# Side-chain replacements in an antibody Fv designed against ThiS

A protein surface that sets hydrophobic side chains beside charged groups and a polar loop poses a mixed chemical problem: a binder has to cover the nonpolar area while compensating the polar groups it takes out of water. The site considered here lies on the sulfur carrier protein ThiS from Burkholderiales, and the binder is an antibody Fv. All structures and effects on binding come from computational prediction, not from laboratory measurement.

Target sequence: MSRNANLTTPAPARSATAAPTGDARRNIRFNGEAMQTAAPTLQALLDARGLDPTRQAFVCAVNGTFVPRTRWAGQVLAADDCVDIITPVVGG

Starting design: VH: QVQLVQSGAEVKKPGASVKVSCKAFGYTSEDYAMHWVRQAPGQGLEWVGWIIFAVGIANYAQKFQGRVTMTRDTSISTAYMELSRLRSDDTAVYYCARRNPPDLTRFIWGQGTMVTVSS VL: DIQMTQSPSSVSASVGDRVTIACRASESITKYLNWYQQRPGKAPQLLIYAASSLESGVPSRFSGSGSGTDFTLTINSLQPEDFATYYCQQHLSFRLTFGGGTKLEIK

The two are predicted to dock like this:
């Protein structure tokens, strides 16, 4: 099922404001791999996966757009979102 | 309203390095990445990498790992791409490009910087 | 990486013809696809964004369609100024990838 409701144009009002029920699962991509998640936000996804930027630095992008840490809790995840975790590149 | 202006053409010898700049004018958010894309003469478009202004973190295409460094200076809204150990097949036009809010699906492009590598 | 396969690599057509150019992604990119026109000696120019939205100033003879993996750029009633190379671009992932280009030659 193709989803186009995201922070891109035309920035349609996704069901994000009418968030899925707490047990709704959706397909996303995580670092290129398909997975299912019930996490409603990027922060919830990171918590469920045990990812903590204070232990190892990383940044997140959703659908090709960087999401700063201050917006992780507000970043709603929707079906077909592409979440990328990017660790700093040392040496180039 | 956002405009990207790149530094001028460069001629380099094999083995040298080149540093291309890309200055953003108009309203810009530091949260968006600056992408670098190159095009060799008569060839297609090739992604080199990106740098995120807000945090200075970069990511590069595998082909360029170890030879490219991307940096930025947020105080002057300028991104830089440095390519080292140049060889003749690095001859290309180098473009910067970024998303153009509020429409995040649109990209704007710099005018391009011709880098010629010849003996 | 998301591979973008563009076809044909070149096409020869007459003024007034309808031309279609195809772009296929190796995995679903939903509508995160842009089309660019590049005239000889110039930087690429955004033509269509979000698979089907025309950029400001682009003539209505250009249209884009598709979602997921299969996308089409259509030029109705080809004009002499449409001689150019056309590229598709995905931007669903942070690693941008481009189709190989379609060179449109006007007979």
């Amino acid at each position: 099922m193709s989803r186009n409701a995201n922070l891109t144009t035309p920035a349609p009002a996704r069901s994000a404001t009418a968030a899925p029920t707490g047990d709704a699962r959706r397909n996303i991509r995580f670092n290129g791999e398909a997975m299912q998640t019930a996490a409603p936000t990027l922060q919830a996804l990171l918590d469920a996966r045990g990812l903590d930027p204070t232990r190892q630095a990383f940044v997140c992008a959703v659908n090709g757009t960087f999401v700063p840490r201050t917006r992780w809790a507000g970043q709603v995840l929707a079906a077909d979102d592409c979440v990328d975790i990017i660790t700093p590149v040392v040496g180039g | 309203q956002v405009q990207l202006v790149q530094s001028g053409a460069e001629v380099k010898k094999p083995g040298a390095s080149v540093k291309v700049s890309c200055k953003a004018f108009g309203y810009t958010s530091e949260d968006y990445a600056m992408h670098w894309v190159r095009q060799a003469p008569g060839q297609g478009l090739e992604w080199v990498g990106w740098i995120i202004f807000a945090v200075g973190i970069a990511n590069y295409a595998q082909k360029f790992q170890g030879r490219v460094t991307m940096t930025r200076d947020t105080s002057i809204s300028t991104a830089y791409m440095e390519l080292s150990r140049l060889r003749s097949d690095d001859t290309a036009v180098y473009y910067c490009a970024r998303r153009n809010p509020p429409d995040l699906t649109r990209f704007i492009w710099g005018q391009g910087t011709m880098v010629t590598v010849s003996s | 990486d998301i591979q973008m396969t563009q076809s044909p690599s070149s096409v020869s057509a007459s003024v007034g013809d309808r031309v279609t150019i195809a772009c296929r992604a190796s995995e679903s990119i939903t509508k995160y696809l842009n089309w660019y026109q590049q005239r000889p000696g110039k930087a690429p120019q955004l033509l269509i964004y979000a698979a089907s939205s025309l950029e400001s100033g682009v003539p209505s003879r250009f249209s884009g369609s598709g979602s997921g993996t299969d996308f089409t750029l259509t030029i109705n009633s080809l004009q002499p100024e449409d001689f150019a190379t056309y590229y598709c671009q995905q931007h669903l992932s942070f690693r941008l990838t481009f189709g190989g280009g379609t060179k449109l030659e006007i007979k």

Binder residues carry the prefix H: or L: for the heavy or light chain, and residues without a prefix belong to the target. Numbering runs sequentially along each chain. Each step makes a replacement in the template, meaning the best design so far.

## Step 1: H:L104F

H:L104F puts an aromatic ring in CDR-H3, where H:Leu104 has no consistent contact with the target. The resulting binder is predicted to bind less avidly than the template, so leucine stays. The variant cannot be placed reliably on the target, and the original contacts do not explain the loss.

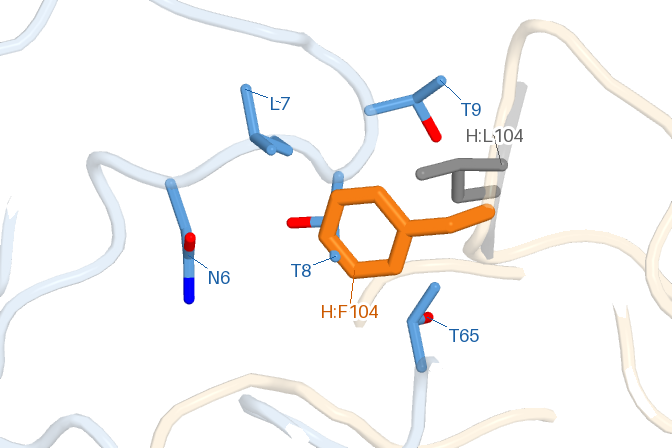
H:L104F overlaid on the template's pose near target Asn6, Leu7, Thr8, Thr9 and Thr65, with the old side chain gray, the new one orange and target residues blue. Dashes in these pictures mark polar contacts in a single prediction; the text follows the consensus of the predictions, so the two can differ.

## Step 2: L:F94W

L:F94W enlarges L:Phe94, a CDR-L3 residue that rests against Asp84 and Ile86 on a target strand. One would expect this variant to bind more weakly than the template, and it is set aside. No dependable binding geometry emerges, possibly because the indole needs more room than the strand allows.

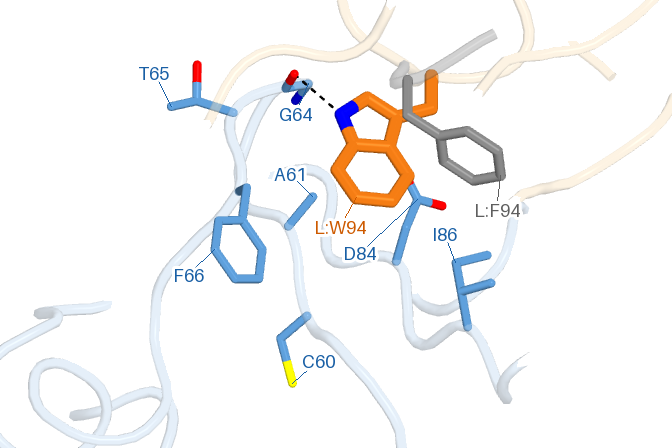
L:F94W with target residues including Ala61, Gly64, Phe66, Asp84 and Ile86.

## Step 3: L:T30D

L:T30D adds a negative charge to CDR-L1, where L:Thr30 grazes Asp80. With this replacement, the complex is predicted to form less readily, and the template is unchanged. The variant's placement is uncertain, but repulsion between the new carboxylate and Asp80 is a plausible cause.

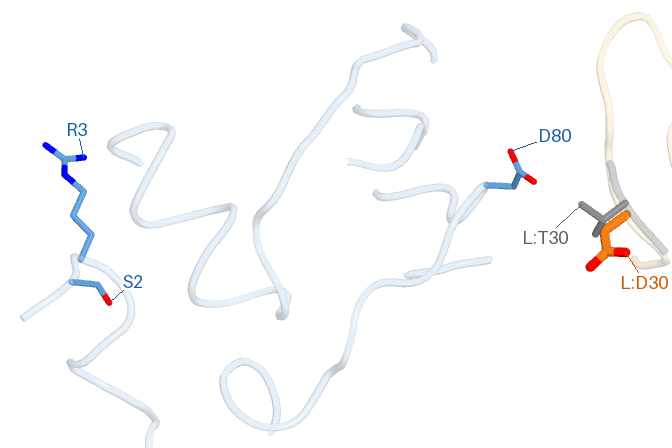
L:T30D with target Ser2, Arg3 and Asp80.

## Step 4: H:D31S

H:D31S removes the charge of H:Asp31 in CDR-H1, which lies against Pro68 and forms a salt bridge with the helical residue Arg71. Introduced into this binder, it is a predicted setback for binding and is not kept. The modelled complex is poorly defined. Serine cannot form the ion pair and may also cover Pro68 less well.

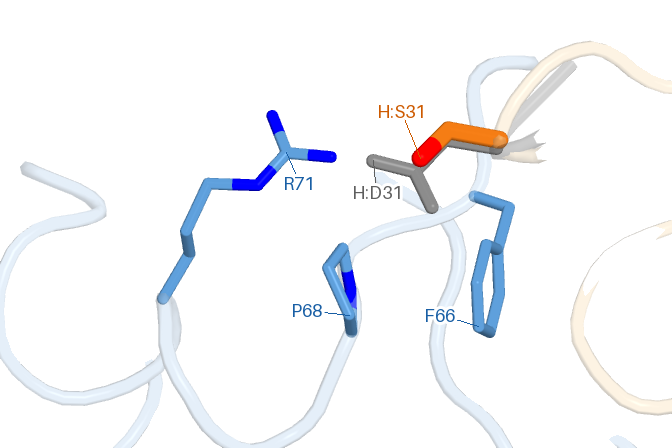
H:D31S overlaid on the template's pose, with target Phe66, Pro68 and Arg71.

## Step 5: H:T105R

H:T105R places a long cationic side chain in CDR-H3, where H:Thr105 makes no persistent target contact. The computed outcome for binding is essentially no change, and the template keeps threonine. The pose shifts and L:Tyr32 gains a hydrogen bond to Asn63, but the arginine itself finds no lasting partner, which may be why it is tolerated.

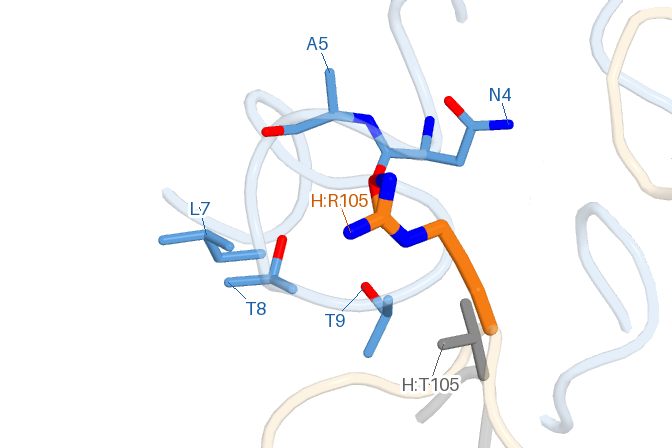
H:T105R with target Asn4, Ala5, Leu7, Thr8 and Thr9.

## Step 6: L:H91Y

L:H91Y replaces a CDR-L3 histidine that lightly touches Asn63 and Gly64. The binder with tyrosine is expected to bind less avidly than the template and is dropped. Its contacts cannot be assigned with confidence. The larger ring may disturb CDR-L3, whose next residue, L:Leu92, shares a backbone hydrogen bond with Gly64.

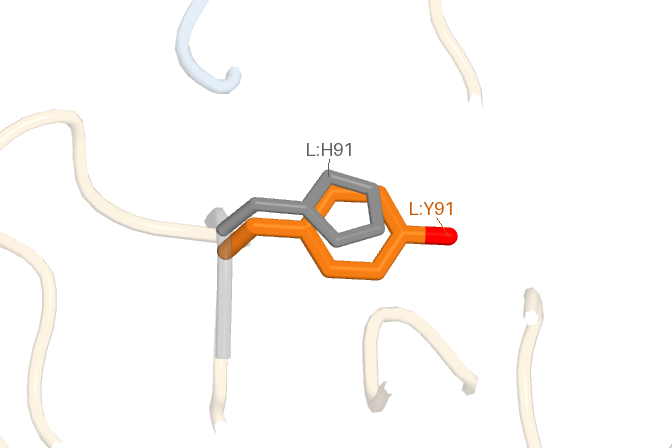
L:H91Y, with no target residue close enough to be drawn.

## Step 7: L:S93T

L:S93T adds a methyl group to L:Ser93, a CDR-L3 residue in marginal contact with Gly64, Cys82 and Asp84. One would expect this variant to bind far more tightly than the template, and it becomes the new template.

Threonine touches the same residues just as lightly. The pose shifts, however, so that H:Ile52 reaches Val59 and L:Tyr32 hydrogen-bonds to Asn63. The benefit is probably indirect, with the β-branched side chain restricting the loop and seating the Fv differently. The Asn63 bond alone is an unlikely explanation, since it also appears in step 5 without a gain.

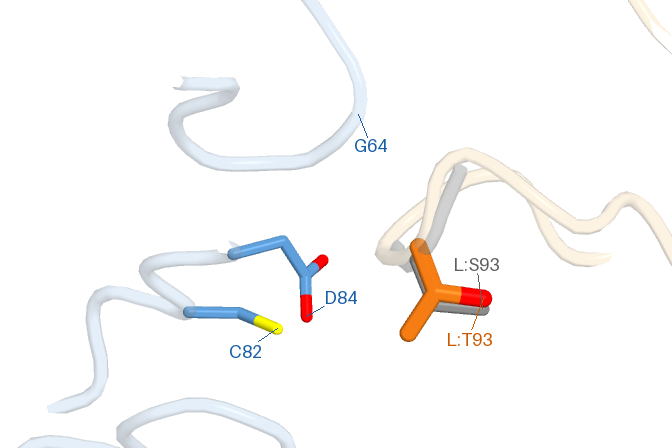
L:S93T with target Gly64, Cys82 and Asp84.

## Step 8: H:A33M

H:A33M lengthens H:Ala33, a CDR-H1 residue with no regular target contact. If the binder undergoes this replacement, its complex is predicted to form more readily, so it is carried forward with L:S93T. The methionine packs against Phe66, and H:Asp31 now meets that ring too. The flexible, nonpolar side chain appears to fill space that alanine leaves empty.

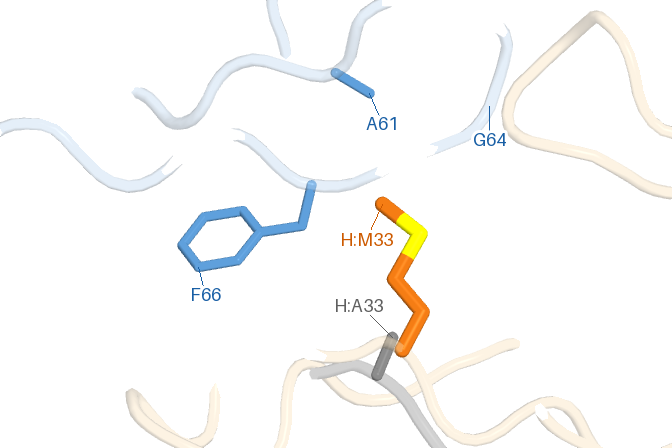
H:A33M with target Ala61, Gly64 and Phe66.

## Step 9: H:D31L

H:D31L substitutes a hydrocarbon side chain for H:Asp31, which in this template contacts Phe66 and Pro68. The replacement is a large predicted setback for binding, and aspartate remains. No reliable pose is obtained. Together with the serine result, this suggests a preference for the carboxylate, although the Arg71 salt bridge is no longer a steady contact and cannot by itself explain the loss.

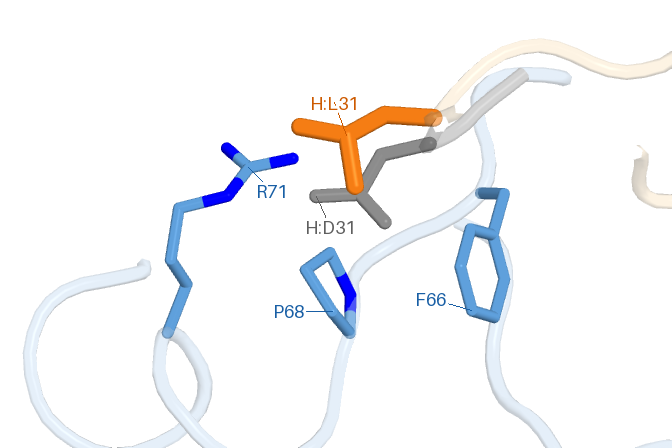
H:D31L overlaid on the template's pose, with target Phe66, Pro68 and Arg71.

## Step 10: L:Y32N

L:Y32N shortens L:Tyr32 in CDR-L1, which both lies against Asn63 and hydrogen-bonds to it. The computed outcome for binding is a steep decline, and the template stands. Asparagine makes no sustained target contact, the pose moves, and a backbone hydrogen bond from L:Ser28 to Arg29 is lost. The small amide probably cannot span the distance covered by the phenol.

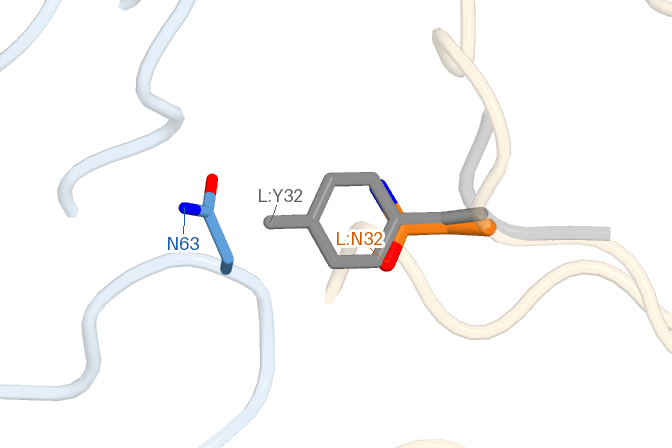
L:Y32N with target Asn63.

## Step 11: L:T93S

L:T93S restores serine where L:Thr93 skims Gly64, Cys82 and Asp84, this time with H:Met33 present. This binder is predicted to bind less avidly than the template, so threonine is retained. Serine keeps the same light contacts, but the Fv shifts, bringing H:Leu104 against Thr65 and losing the bond between L:Ser28 and Arg29. Again, the methyl group seems to act through the positioning of the binder.

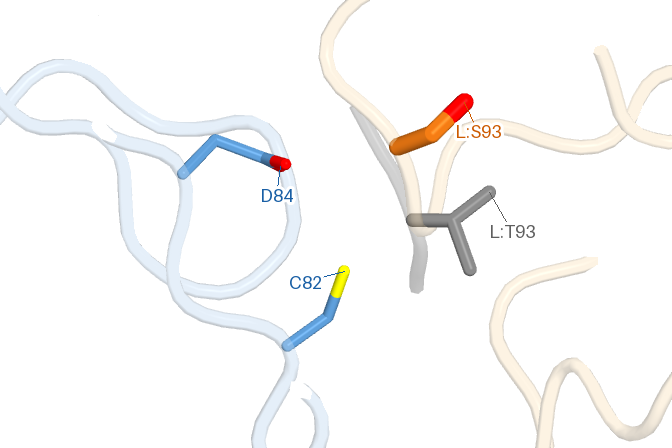
L:T93S with target Cys82 and Asp84.

## Step 12: H:M34I

H:M34I introduces β-branching at H:Met34, a CDR-H1 residue that does not consistently touch the target. One would expect the variant to bind much more weakly than the template, and it is discarded. Isoleucine also lacks steady contacts, which leaves the loss unexplained, though the pose changes. This position usually points into the VH core, so altered packing beneath the loop is one possibility.

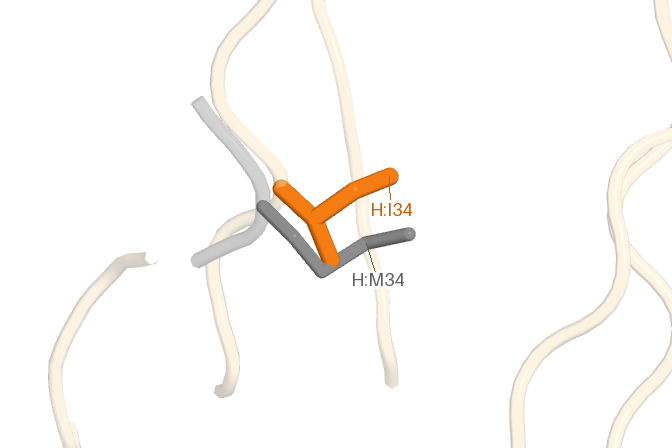
H:M34I, with no target residue near enough to be shown.

## Step 13: H:N59Q

H:N59Q adds a methylene to H:Asn59 in CDR-H2, which now only brushes Ile86. With glutamine, the complex is predicted to form less readily, and asparagine is kept. Contact with Ile86 remains slight while the pose shifts, suggesting that the extra length displaces the binder without adding useful packing.

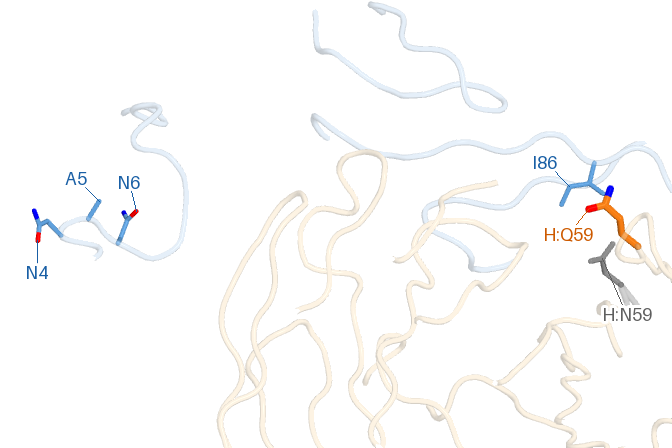
H:N59Q with target Asn4, Ala5, Asn6 and Ile86.

## Step 14: L:F94Y

L:F94Y adds a hydroxyl to the ring of L:Phe94, which still sits against Asp84 and Ile86. In this binder, the replacement is a major predicted setback for binding and is not adopted. The variant has no trustworthy placement. As with tryptophan, a larger side chain may crowd the site, and burying an unpaired hydroxyl could add to the cost.

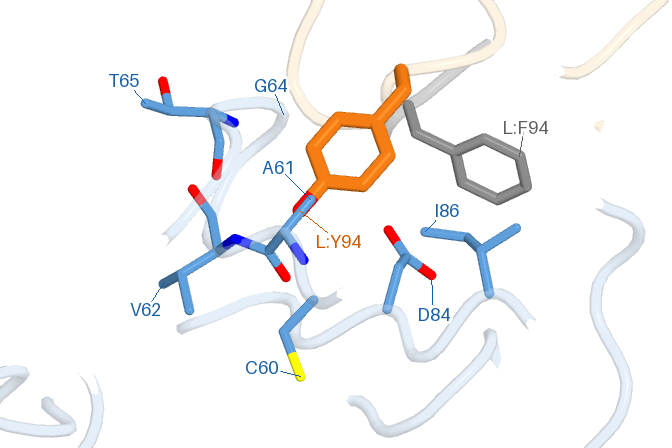
L:F94Y overlaid on the template's pose, with target residues including Ala61, Gly64, Asp84 and Ile86.

## Step 15: H:R99L

H:R99L replaces H:Arg99 in CDR-H3, which lies against Gly64 and hydrogen-bonds to its backbone and to Thr65. The modelled outcome for binding is a sharp decline, so arginine stays. No well-defined complex results. Leucine is shorter and has no side-chain hydrogen-bond donors, so it probably leaves this part of the target loop without a polar partner.

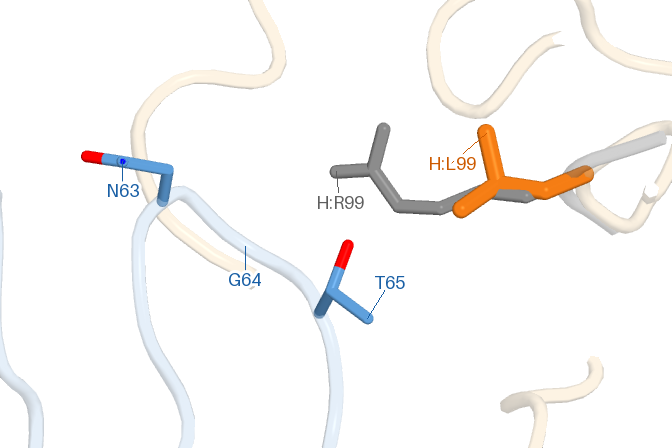
H:R99L overlaid on the template's pose, with target Asn63, Gly64 and Thr65.

## Step 16: L:Y32R

L:Y32R exchanges L:Tyr32, the packing and hydrogen-bonding partner of Asn63, for a long cationic residue. This binder is expected to bind far less avidly than the template and is not pursued. Arginine reaches Asn63 but does not hydrogen-bond to it, while L:Phe94 gains contact with Gly64. Taken with the asparagine result, this suggests that the site favors a rigid ring holding a polar group at the appropriate distance.

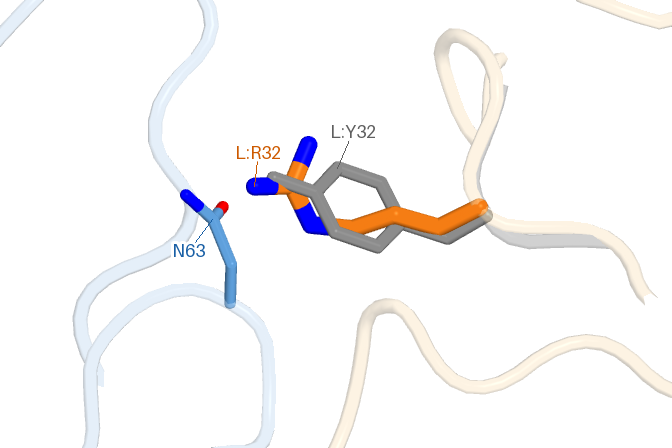
L:Y32R with target Asn63.

## Step 17: L:F94T

L:F94T puts a small, β-branched alcohol in place of the L:Phe94 ring that covers Asp84 and Ile86. One would expect this variant to bind more tightly than the template, and it is carried forward. Threonine gives up the packing on the strand and settles against Gly64. Since tryptophan and tyrosine both fare worse than phenylalanine, space here is probably limited, and a compact residue may let CDR-L3 fit the target loop more comfortably.

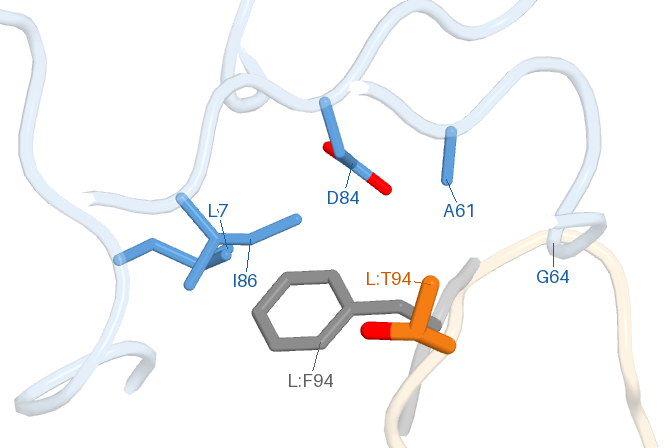
L:F94T with target Leu7, Ala61, Gly64, Asp84 and Ile86.

## Final design: H:A33M/L:S93T/L:F94T

The best design of the series carries H:A33M/L:S93T/L:F94T. It is predicted to bind far better than the starting design, and its interface is modelled with confidence.

Final sequences: VH: QVQLVQSGAEVKKPGASVKVSCKAFGYTSEDYMMHWVRQAPGQGLEWVGWIIFAVGIANYAQKFQGRVTMTRDTSISTAYMELSRLRSDDTAVYYCARRNPPDLTRFIWGQGTMVTVSS VL: DIQMTQSPSSVSASVGDRVTIACRASESITKYLNWYQQRPGKAPQLLIYAASSLESGVPSRFSGSGSGTDFTLTINSLQPEDFATYYCQQHLTTRLTFGGGTKLEIK

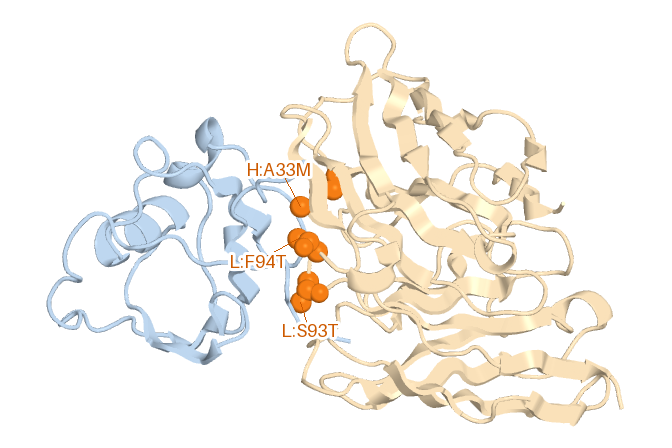
The whole final complex, with the target pale blue, the binder pale orange and the side chains of H:A33M/L:S93T/L:F94T as orange spheres.

## What the predictions favor against ThiS

The predictions favor close polar complementarity to the target loop from Asn63 to Thr65. H:Arg99 supplies a long hydrogen-bond donor for Gly64 and Thr65, and L:Tyr32 offers Asn63 a ring and a hydroxyl. L:Leu92 covers Asn63 and Cys82 while pairing with the Gly64 backbone.

Beside this loop, they favor hydrophobic side chains: H:Met33 and H:Ile52 on Phe66, H:Ile52 also on Val59, H:Trp50 on Ile86 and H:Ile57 on Pro88. Of these, only the methionine's contribution is tested by a replacement. Near Pro68, H:Asp31 is preferred to serine or leucine. L:Glu27 and L:Ser28 engage Arg29, and H:Asn59 and H:Tyr60 meet Asn6.

In CDR-L3, the preference is for compact, β-branched residues, L:Thr93 and L:Thr94, even though their direct contacts are modest. The predictions disfavor larger rings in place of L:His91, L:Phe94 or H:Leu104, an acid facing Asp80, a longer amide in place of H:Asn59, and isoleucine in place of H:Met34. Replacements that remove the hydrogen bonds of H:Arg99 or L:Tyr32 are among the most costly to predicted binding.